Mutations in a minibinder designed against a MarR family regulator

The target is a MarR family transcriptional regulator from Mycetocola reblochoni, or possibly one domain of it: MAATDGEIARALQRLVVETQRHVAHLAGAHGMHPTDLSAIGAILEGSTDGGPLTPGELSRRLELSAPATSAVINRLVGNSHVERHRNDDDRRSTTLQATETATAVGGALFAPLARGIAGTLDGLDDDERAVILRFLDDSIAAVARIDAELDGGGTG

The starting design is a minibinder of 67 residues: DDDDDDDEKEAMARFLAHLAKALRIAAEIAESGDDGEEENKLSFLFFVSLQDARRAFRRALRRARRQ

Computed backbone of the complex, before any changes:
Amino acid sequence: MAATDGEIARALQRLVVETQRHVAHLAGAHGMHPTDLSAIGAILEGSTDGGPLTPGELSRRLELSAPATSAVINRLVGNSHVERHRNDDDRRSTTLQATETATAVGGALFAPLARGIAGTLDGLDDDERAVILRFLDDSIAAVARIDAELDGGGTG
Amino acid sequence: DDDDDDDEKEAMARFLAHLAKALRIAAEIAESGDDGEEENKLSFLFFVSLQDARRAFRRALRRARRQ
Repeated sequence: MAATDGEIARALQRLVVETQRHVAHLAGAHGMHPTDLSAIGAILEGSTDGGPLTPGELSRRLELSAPATSAVINRLVGNSHVERHRNDDDRRSTTLQATETATAVGGALFAPLARGIAGTLDGLDDDERAVILRFLDDSIAAVARIDAELDGGGTG
Repeated sequence: DDDDDDDEKEAMARFLAHLAKALRIAAEIAESGDDGEEENKLSFLFFVSLQDARRAFRRALRRARRQ
């Protein structure tokens, strides 16, 4: 029996739901809030230009007001997960950096799940792995094309 | 008639891309023999990509329900 597009989509949906449920359970057991984890993740990801994230950029990424964003930053600084760094060349700018304490959370909470999922590949042969890789890469590329078309539409 | 179908395809594509990125990061973590700071960062970025996939999926689901 060949798998249908609908069956594949539902399987991917279930994967996302189950991994998020697993992560939420572990994070709760460690006293972490989802907003705090999202903030640390955004800070680690950094600015689109490759530089460190500012509070304004964090506010936009989390879709939080400036006061709510300040509260998140203050909490994360208070528990040593985030540091503020003042730019000496521009004394009005502040950037955010995640500490090793914060990244250790990622290793504890997320690495075992990542390894478990990747381990399912051990039972696949090279041809099966190649098909999966093509699907993943093509999916990523498809979104990049959509984003390019949306950006280009603004110049017409 | 046609517009809703294109919006649903775009939302699904964004979901798949974020999920695909998460799965590629998971493979990179599994190939690493080093449990150091880089793996810790990758593990957090794996989480970020899963969160992005979840958000994109929720957007796709809301669009499907409106139809």

The site is almost entirely helical and includes target residues from Leu12 to Val23, Leu37 to Glu45, Glu100 to Arg115, and Leu136 to Asp147. The binder meets it with two helices joined by a loop. None of these binders has been made or assayed, so all structures and effects on binding are predictions. Each round mutates the current lead, initially the starting design, and is compared with it.

Round 1. Serine 43 to arginine and arginine 54 to histidine, both in the binder's second helix, are predicted to weaken binding greatly. Ser43 lies against target Phe110 and Ala111, and Arg54 against target Gln20, but the variant has no reliable bound structure. A long, charged arginine may not fit the serine's space, although either mutation could be responsible. The starting design remains the lead.

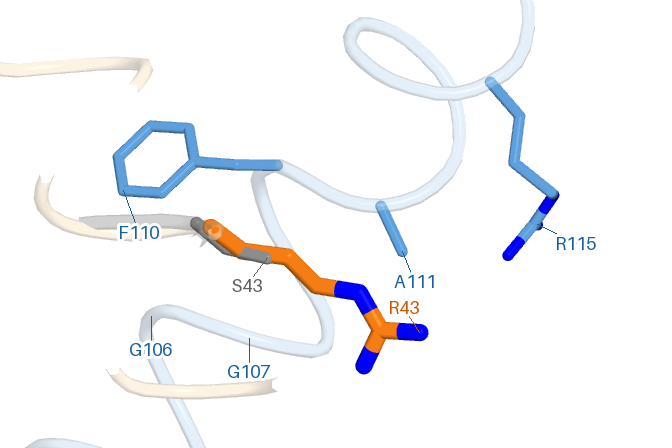
Serine 43 to arginine near target Phe110, Ala111 and Arg115, with the old side chain in gray, the new one in orange and target residues in blue. These views use one predicted model apiece and draw its polar contacts as dashes; the text counts only contacts that most of the models share.

Round 2. Leucine 23 to glutamine in the first helix, with asparagine 40 to glutamine in the second, gives a far poorer predicted binder. In the lead, Leu23 touches target Leu136 and Asn40 touches target Thr103. The variant cannot be placed with confidence and is dropped. Putting a polar amide into a leucine-to-leucine contact is a plausible cost, but its effect is not isolated.

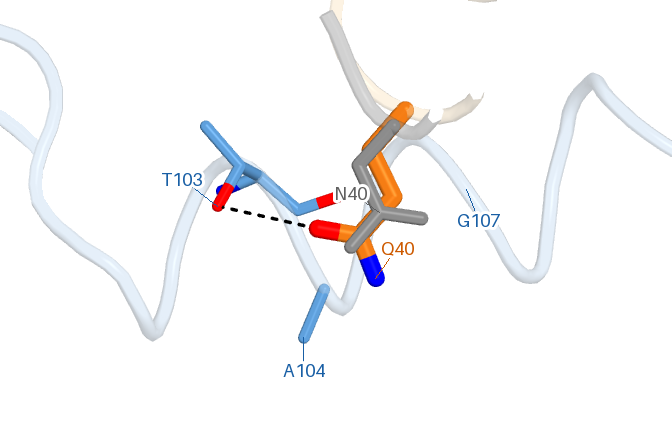
Asparagine 40 to glutamine beside target Thr103, Ala104 and Gly107.

Round 3. Phenylalanine 15 to leucine in the first helix and phenylalanine 57 to leucine in the second are together favored by the calculation. Binder residue 15 gives up target Leu12 and Gln13 but keeps Val16, while residue 57 keeps Gln13 and adds Val16. Elsewhere, binder Leu23, Phe47 and Leu50 gain contacts with target Leu15, Ser38 and Thr19, respectively. Removing the rigid rings may let the helices settle more closely. Both mutations enter the current lead.

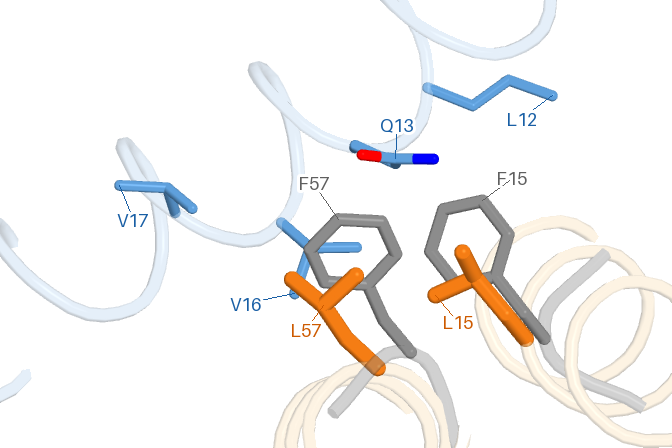
Phenylalanines 15 and 57 to leucine around target Leu12, Gln13 and Val16.

Round 4. Lysine 21 to arginine, in the first helix, leaves predicted binding about the same. The lysine forms a salt bridge with target Glu45, whereas the arginine rests against target Ile140. That bridge therefore seems replaceable, and the lead keeps its lysine.

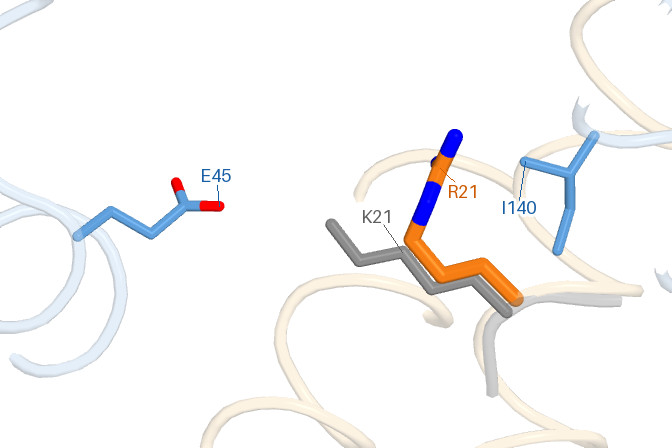
Lysine 21 to arginine, with target Glu45 and Ile140.

Round 5. Alanine 26 to arginine, also in the first helix, ranks far worse. The alanine packs against target Ala114, and with arginine no dependable complex emerges. Contact between such small side chains suggests a close approach of the helices, with little room for anything larger. Ala26 stays.

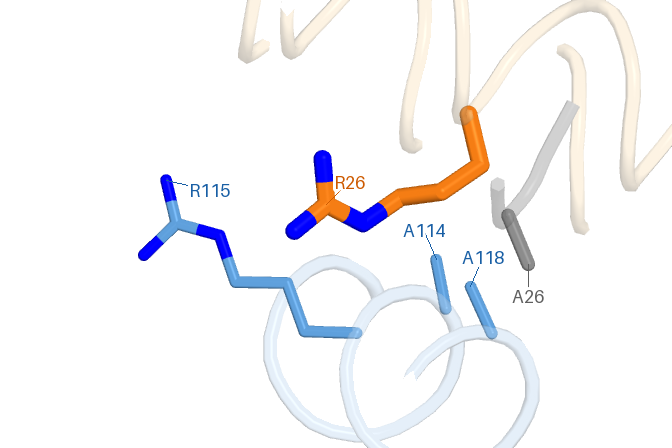
Alanine 26 to arginine near target Ala114, Arg115 and Ala118.

Round 6. Leucine 57 to valine, in the second helix, is predicted to bind worse. Leucine reaches target Gln13 and Val16, while valine only grazes Val16. Nearby contacts shift both ways: binder Leu15 gains target Gln13, for example, and binder Leu23 loses target Leu15. Valine is probably too short here, and its branching near the backbone suits a helix less well. The lead retains leucine.

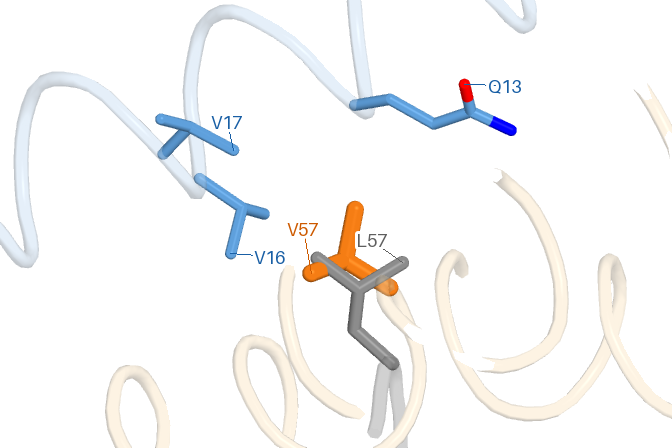
Leucine 57 to valine opposite target Gln13, Val16 and Val17.

Round 7. Aspartate 35 to tryptophan in the loop, with leucine 50 to asparagine in the second helix, is strongly disfavored by the calculation. Asp35 only brushes target Arg115, while Leu50 packs against target Thr19 and makes a backbone hydrogen bond to target Gln20. The variant's placement is uncertain. Losing the leucine's nonpolar surface may matter, as may the bulky tryptophan, and neither mutation is kept.

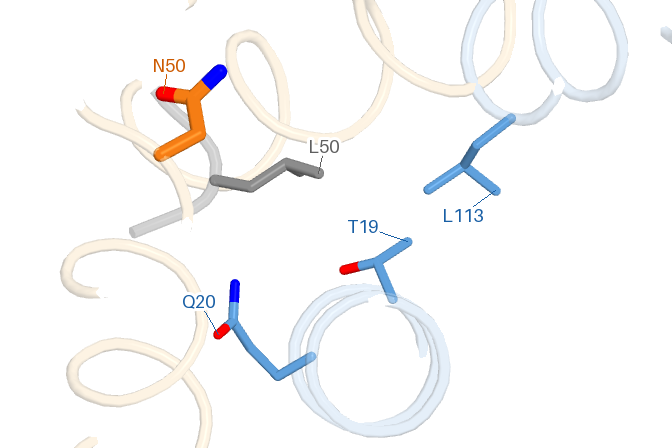
Leucine 50 to asparagine, laid onto the earlier design's pose, with target Thr19, Gln20 and Leu113.

Round 8. Alanine 26 to phenylalanine in the first helix and phenylalanine 44 to glutamine in the second rank much worse. Binder Phe44 occupies a largely nonpolar patch that includes target Leu37, Ile40, Gly41, Leu44 and Phe110. The variant yields no trustworthy complex and is discarded. Glutamine is probably a poor match for that patch, but crowding between residue 26 and target Ala114 could be enough by itself.

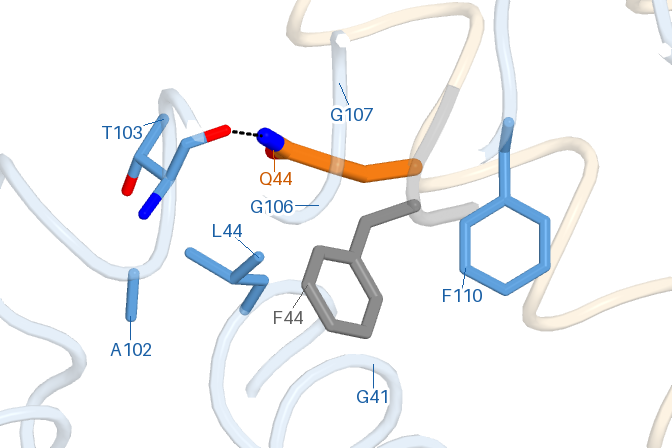
Phenylalanine 44 to glutamine among target Gly41, Leu44, Gly106 and Phe110.

Round 9. Leucine 15 to methionine, in the first helix, is predicted to strengthen binding. Methionine keeps the contact with target Val16 and regains Gln13, while binder Phe46 gains target Ile117 and binder Arg54 gains Val16. The original phenylalanine also reached Gln13, so the advantage may come from combining reach with a slim, flexible chain. Met15 joins the current lead.

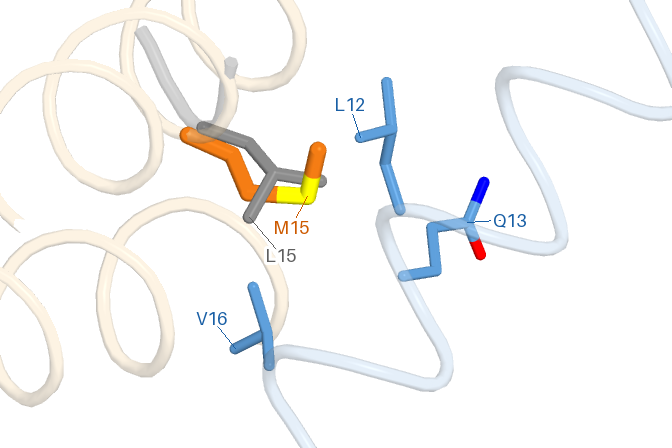
Leucine 15 to methionine beside target Leu12, Gln13 and Val16.

Round 10. Phenylalanine 47 to asparagine and leucine 50 to histidine, both in the second helix, make a much poorer predicted binder. Phe47 packs against target Val23, Leu37, Ser38 and Phe110, and Leu50 against target Thr19. No convincing bound arrangement remains, plausibly because neighboring hydrophobic side chains both become polar. The lead is unchanged.

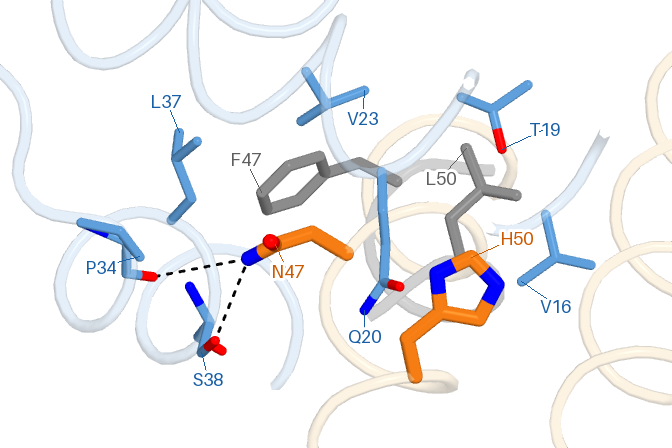
Phenylalanine 47 to asparagine and leucine 50 to histidine, with target Thr19, Val23, Leu37 and Ser38.

Round 11. Phenylalanine 47 to proline, on its own, is predicted to weaken binding sharply. Again the binder cannot be positioned reliably. Like asparagine, proline lacks the ring that spans target Val23, Leu37 and Phe110, and it may also kink the helix, so lost packing cannot be separated from backbone damage. Phe47 is retained.

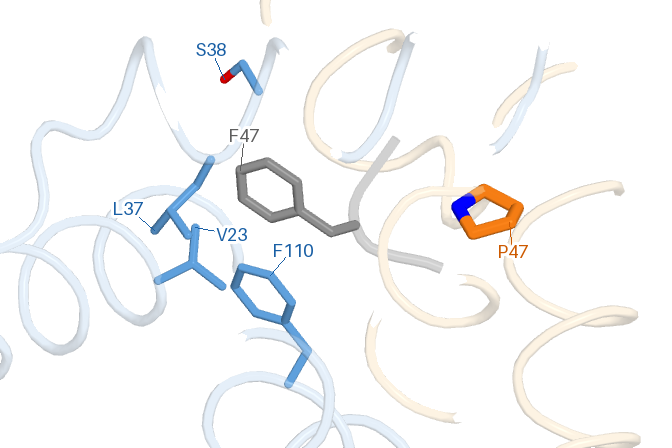
Phenylalanine 47 to proline, laid onto the earlier design's pose, with target Val23, Leu37, Ser38 and Phe110.

Round 12. Alanine 26 to phenylalanine in the first helix, now with alanine 53 to valine in the second, ranks far worse and is set aside. The alanines touch target Ala114 and Val16, respectively, and the variant has no well-defined binding mode. Every enlargement of residue 26 so far, charged or nonpolar, accompanies a large predicted loss, which points to size as the problem. The effect of Val53 is unresolved.

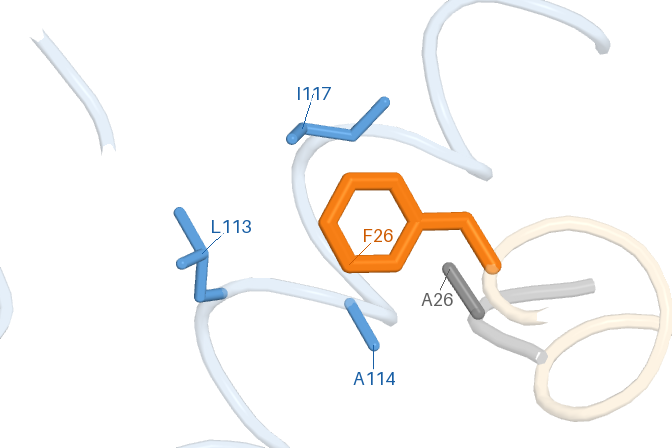
Alanine 26 to phenylalanine near target Leu113, Ala114 and Ile117.

Round 13. Glutamate 37 to lysine, at the start of the second helix, makes no clear difference to predicted binding. The glutamate sits near the like charge of target Glu100, and the lysine forms a salt bridge with it. Surrounding water may screen this pair, which would explain why a better charge match brings no evident benefit. The lead keeps Glu37.

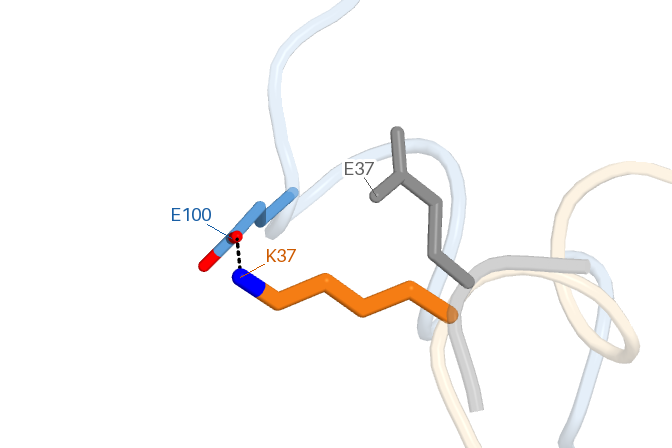
Glutamate 37 to lysine next to target Glu100.

Round 14. Aspartate 34 to glutamine in the loop, with asparagine 40 to threonine in the second helix, is disfavored by the calculation. Residue 34 has no stable target contact in either form, and residue 40 touches target Thr103 and Gly107 in both. Binder Arg59 loses a salt bridge to target Glu63, but binder Glu37 also moves away from target Glu100. The contacts do not clearly explain the result, and both mutations are dropped.

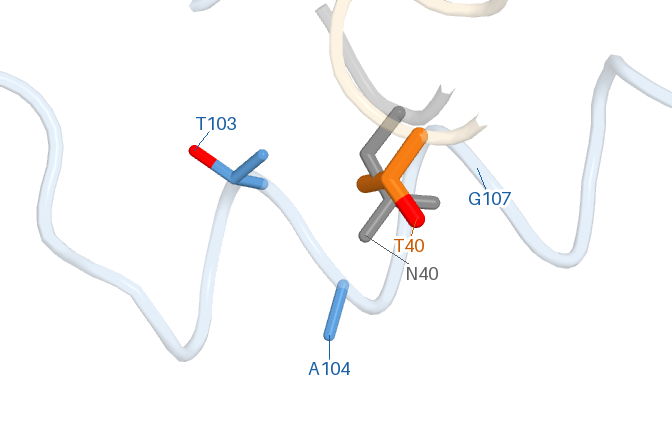
Asparagine 40 to threonine beside target Thr103, Ala104 and Gly107.

Round 15. Leucine 19 to valine and arginine 24 to lysine, both in the first helix, rank about level with the current lead. Valine only skims target Leu12, Leu15 and Val16, against which leucine packs. Lysine loses target Leu133 but preserves the Leu136 contact and the salt bridge to Asp137. Binder Arg59 again loses target Glu63, suggesting that this bridge matters little. The pair seems tolerated but is not carried forward.

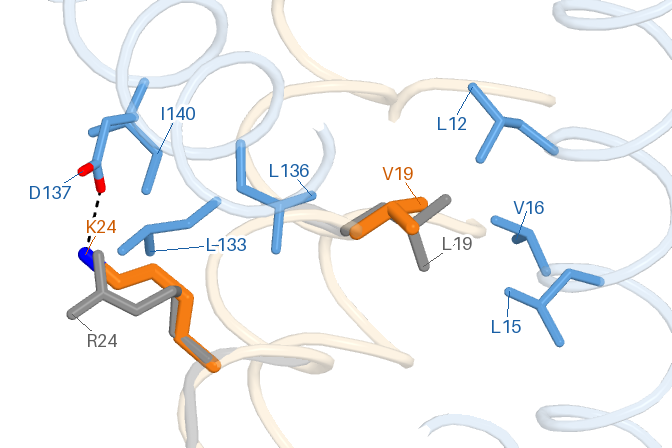
Leucine 19 to valine and arginine 24 to lysine, with target Leu12, Leu15, Val16, Leu136 and Asp137.

Round 16. Alanine 20 to phenylalanine and isoleucine 29 to phenylalanine, both in the first helix, are predicted to bind far worse. Ala20 nestles against target Leu136 and Ile140, and Ile29 lies along target Arg115. With both rings present, no credible complex is found. Crowding at position 20 is a reasonable but unconfirmed explanation, and the lead stands.

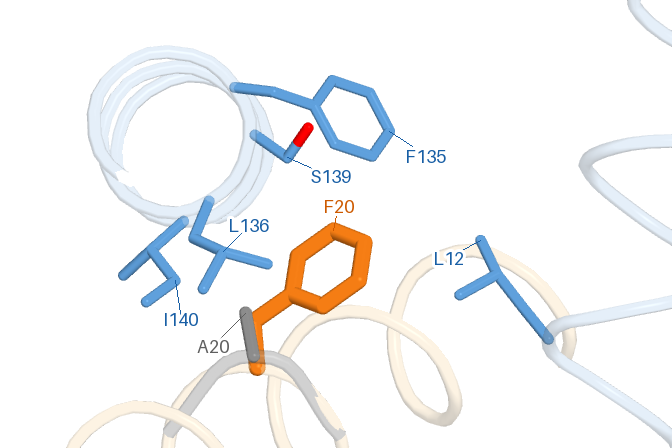
Alanine 20 to phenylalanine among target Phe135, Leu136, Ser139 and Ile140.

Round 17. Phenylalanine 44 to methionine and arginine 54 to tyrosine, both in the second helix, give a better predicted binder. Methionine keeps target Ile40, Leu44, Gly106 and Phe110 but releases Leu37, Gly41 and Thr103. Tyrosine touches target Val16 and Gln20, as arginine does. Binder Lys41, Ser43 and Leu45 gain target Thr103, Gly106 and Leu44, respectively, while binder Gln51 loses a hydrogen bond to target Ser38. A flexible methionine may let its neighbors draw closer, and the tyrosine ring may cover Val16 better, but neither can be credited alone. Both are adopted.

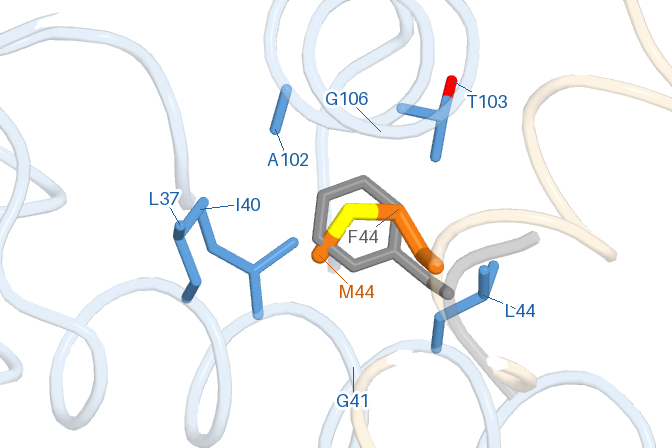
Phenylalanine 44 to methionine among target Leu37, Ile40, Leu44 and Gly106.

The best design overall carries Met15, Met44, Tyr54 and Leu57. It is predicted to bind far better than the starting design, and its interface is modelled with confidence.

Its sequence is: DDDDDDDEKEAMARMLAHLAKALRIAAEIAESGDDGEEENKLSMLFFVSLQDAYRALRRALRRARRQ

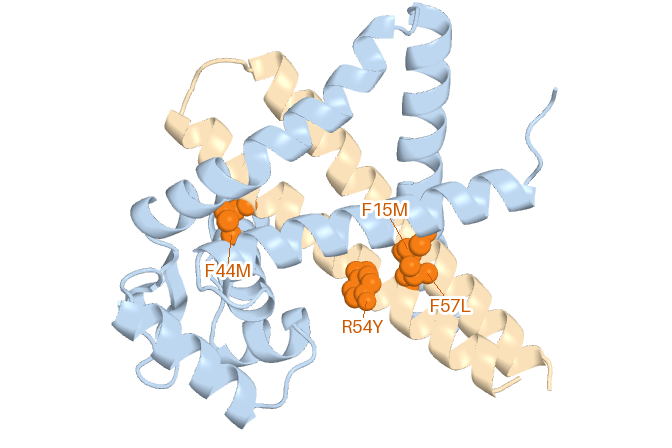
The final complex, with the target in pale blue, the binder in pale orange and side chains that differ from the start as orange spheres.

The predictions favor a mostly nonpolar interface with side chains sized to each position. Around target Gln13 and Val16, they prefer methionine to leucine at binder position 15 and leucine to valine at 57. Around target Phe110 and the nearby leucines, they favor keeping Phe47 and using Met44, the latter supported only together with Tyr54. Binder position 26, facing target Ala114, appears to need a very small side chain. Paired mutations suggest, less firmly, keeping binder Ala20 and Ser43 small and Leu23 and Leu50 hydrophobic.

Charge adjustments at binder positions 21 and 37 bring no predicted gain. The calculations argue mainly against bulk where the helices approach closely, polar replacements for hydrophobic contacts, and proline within the second helix.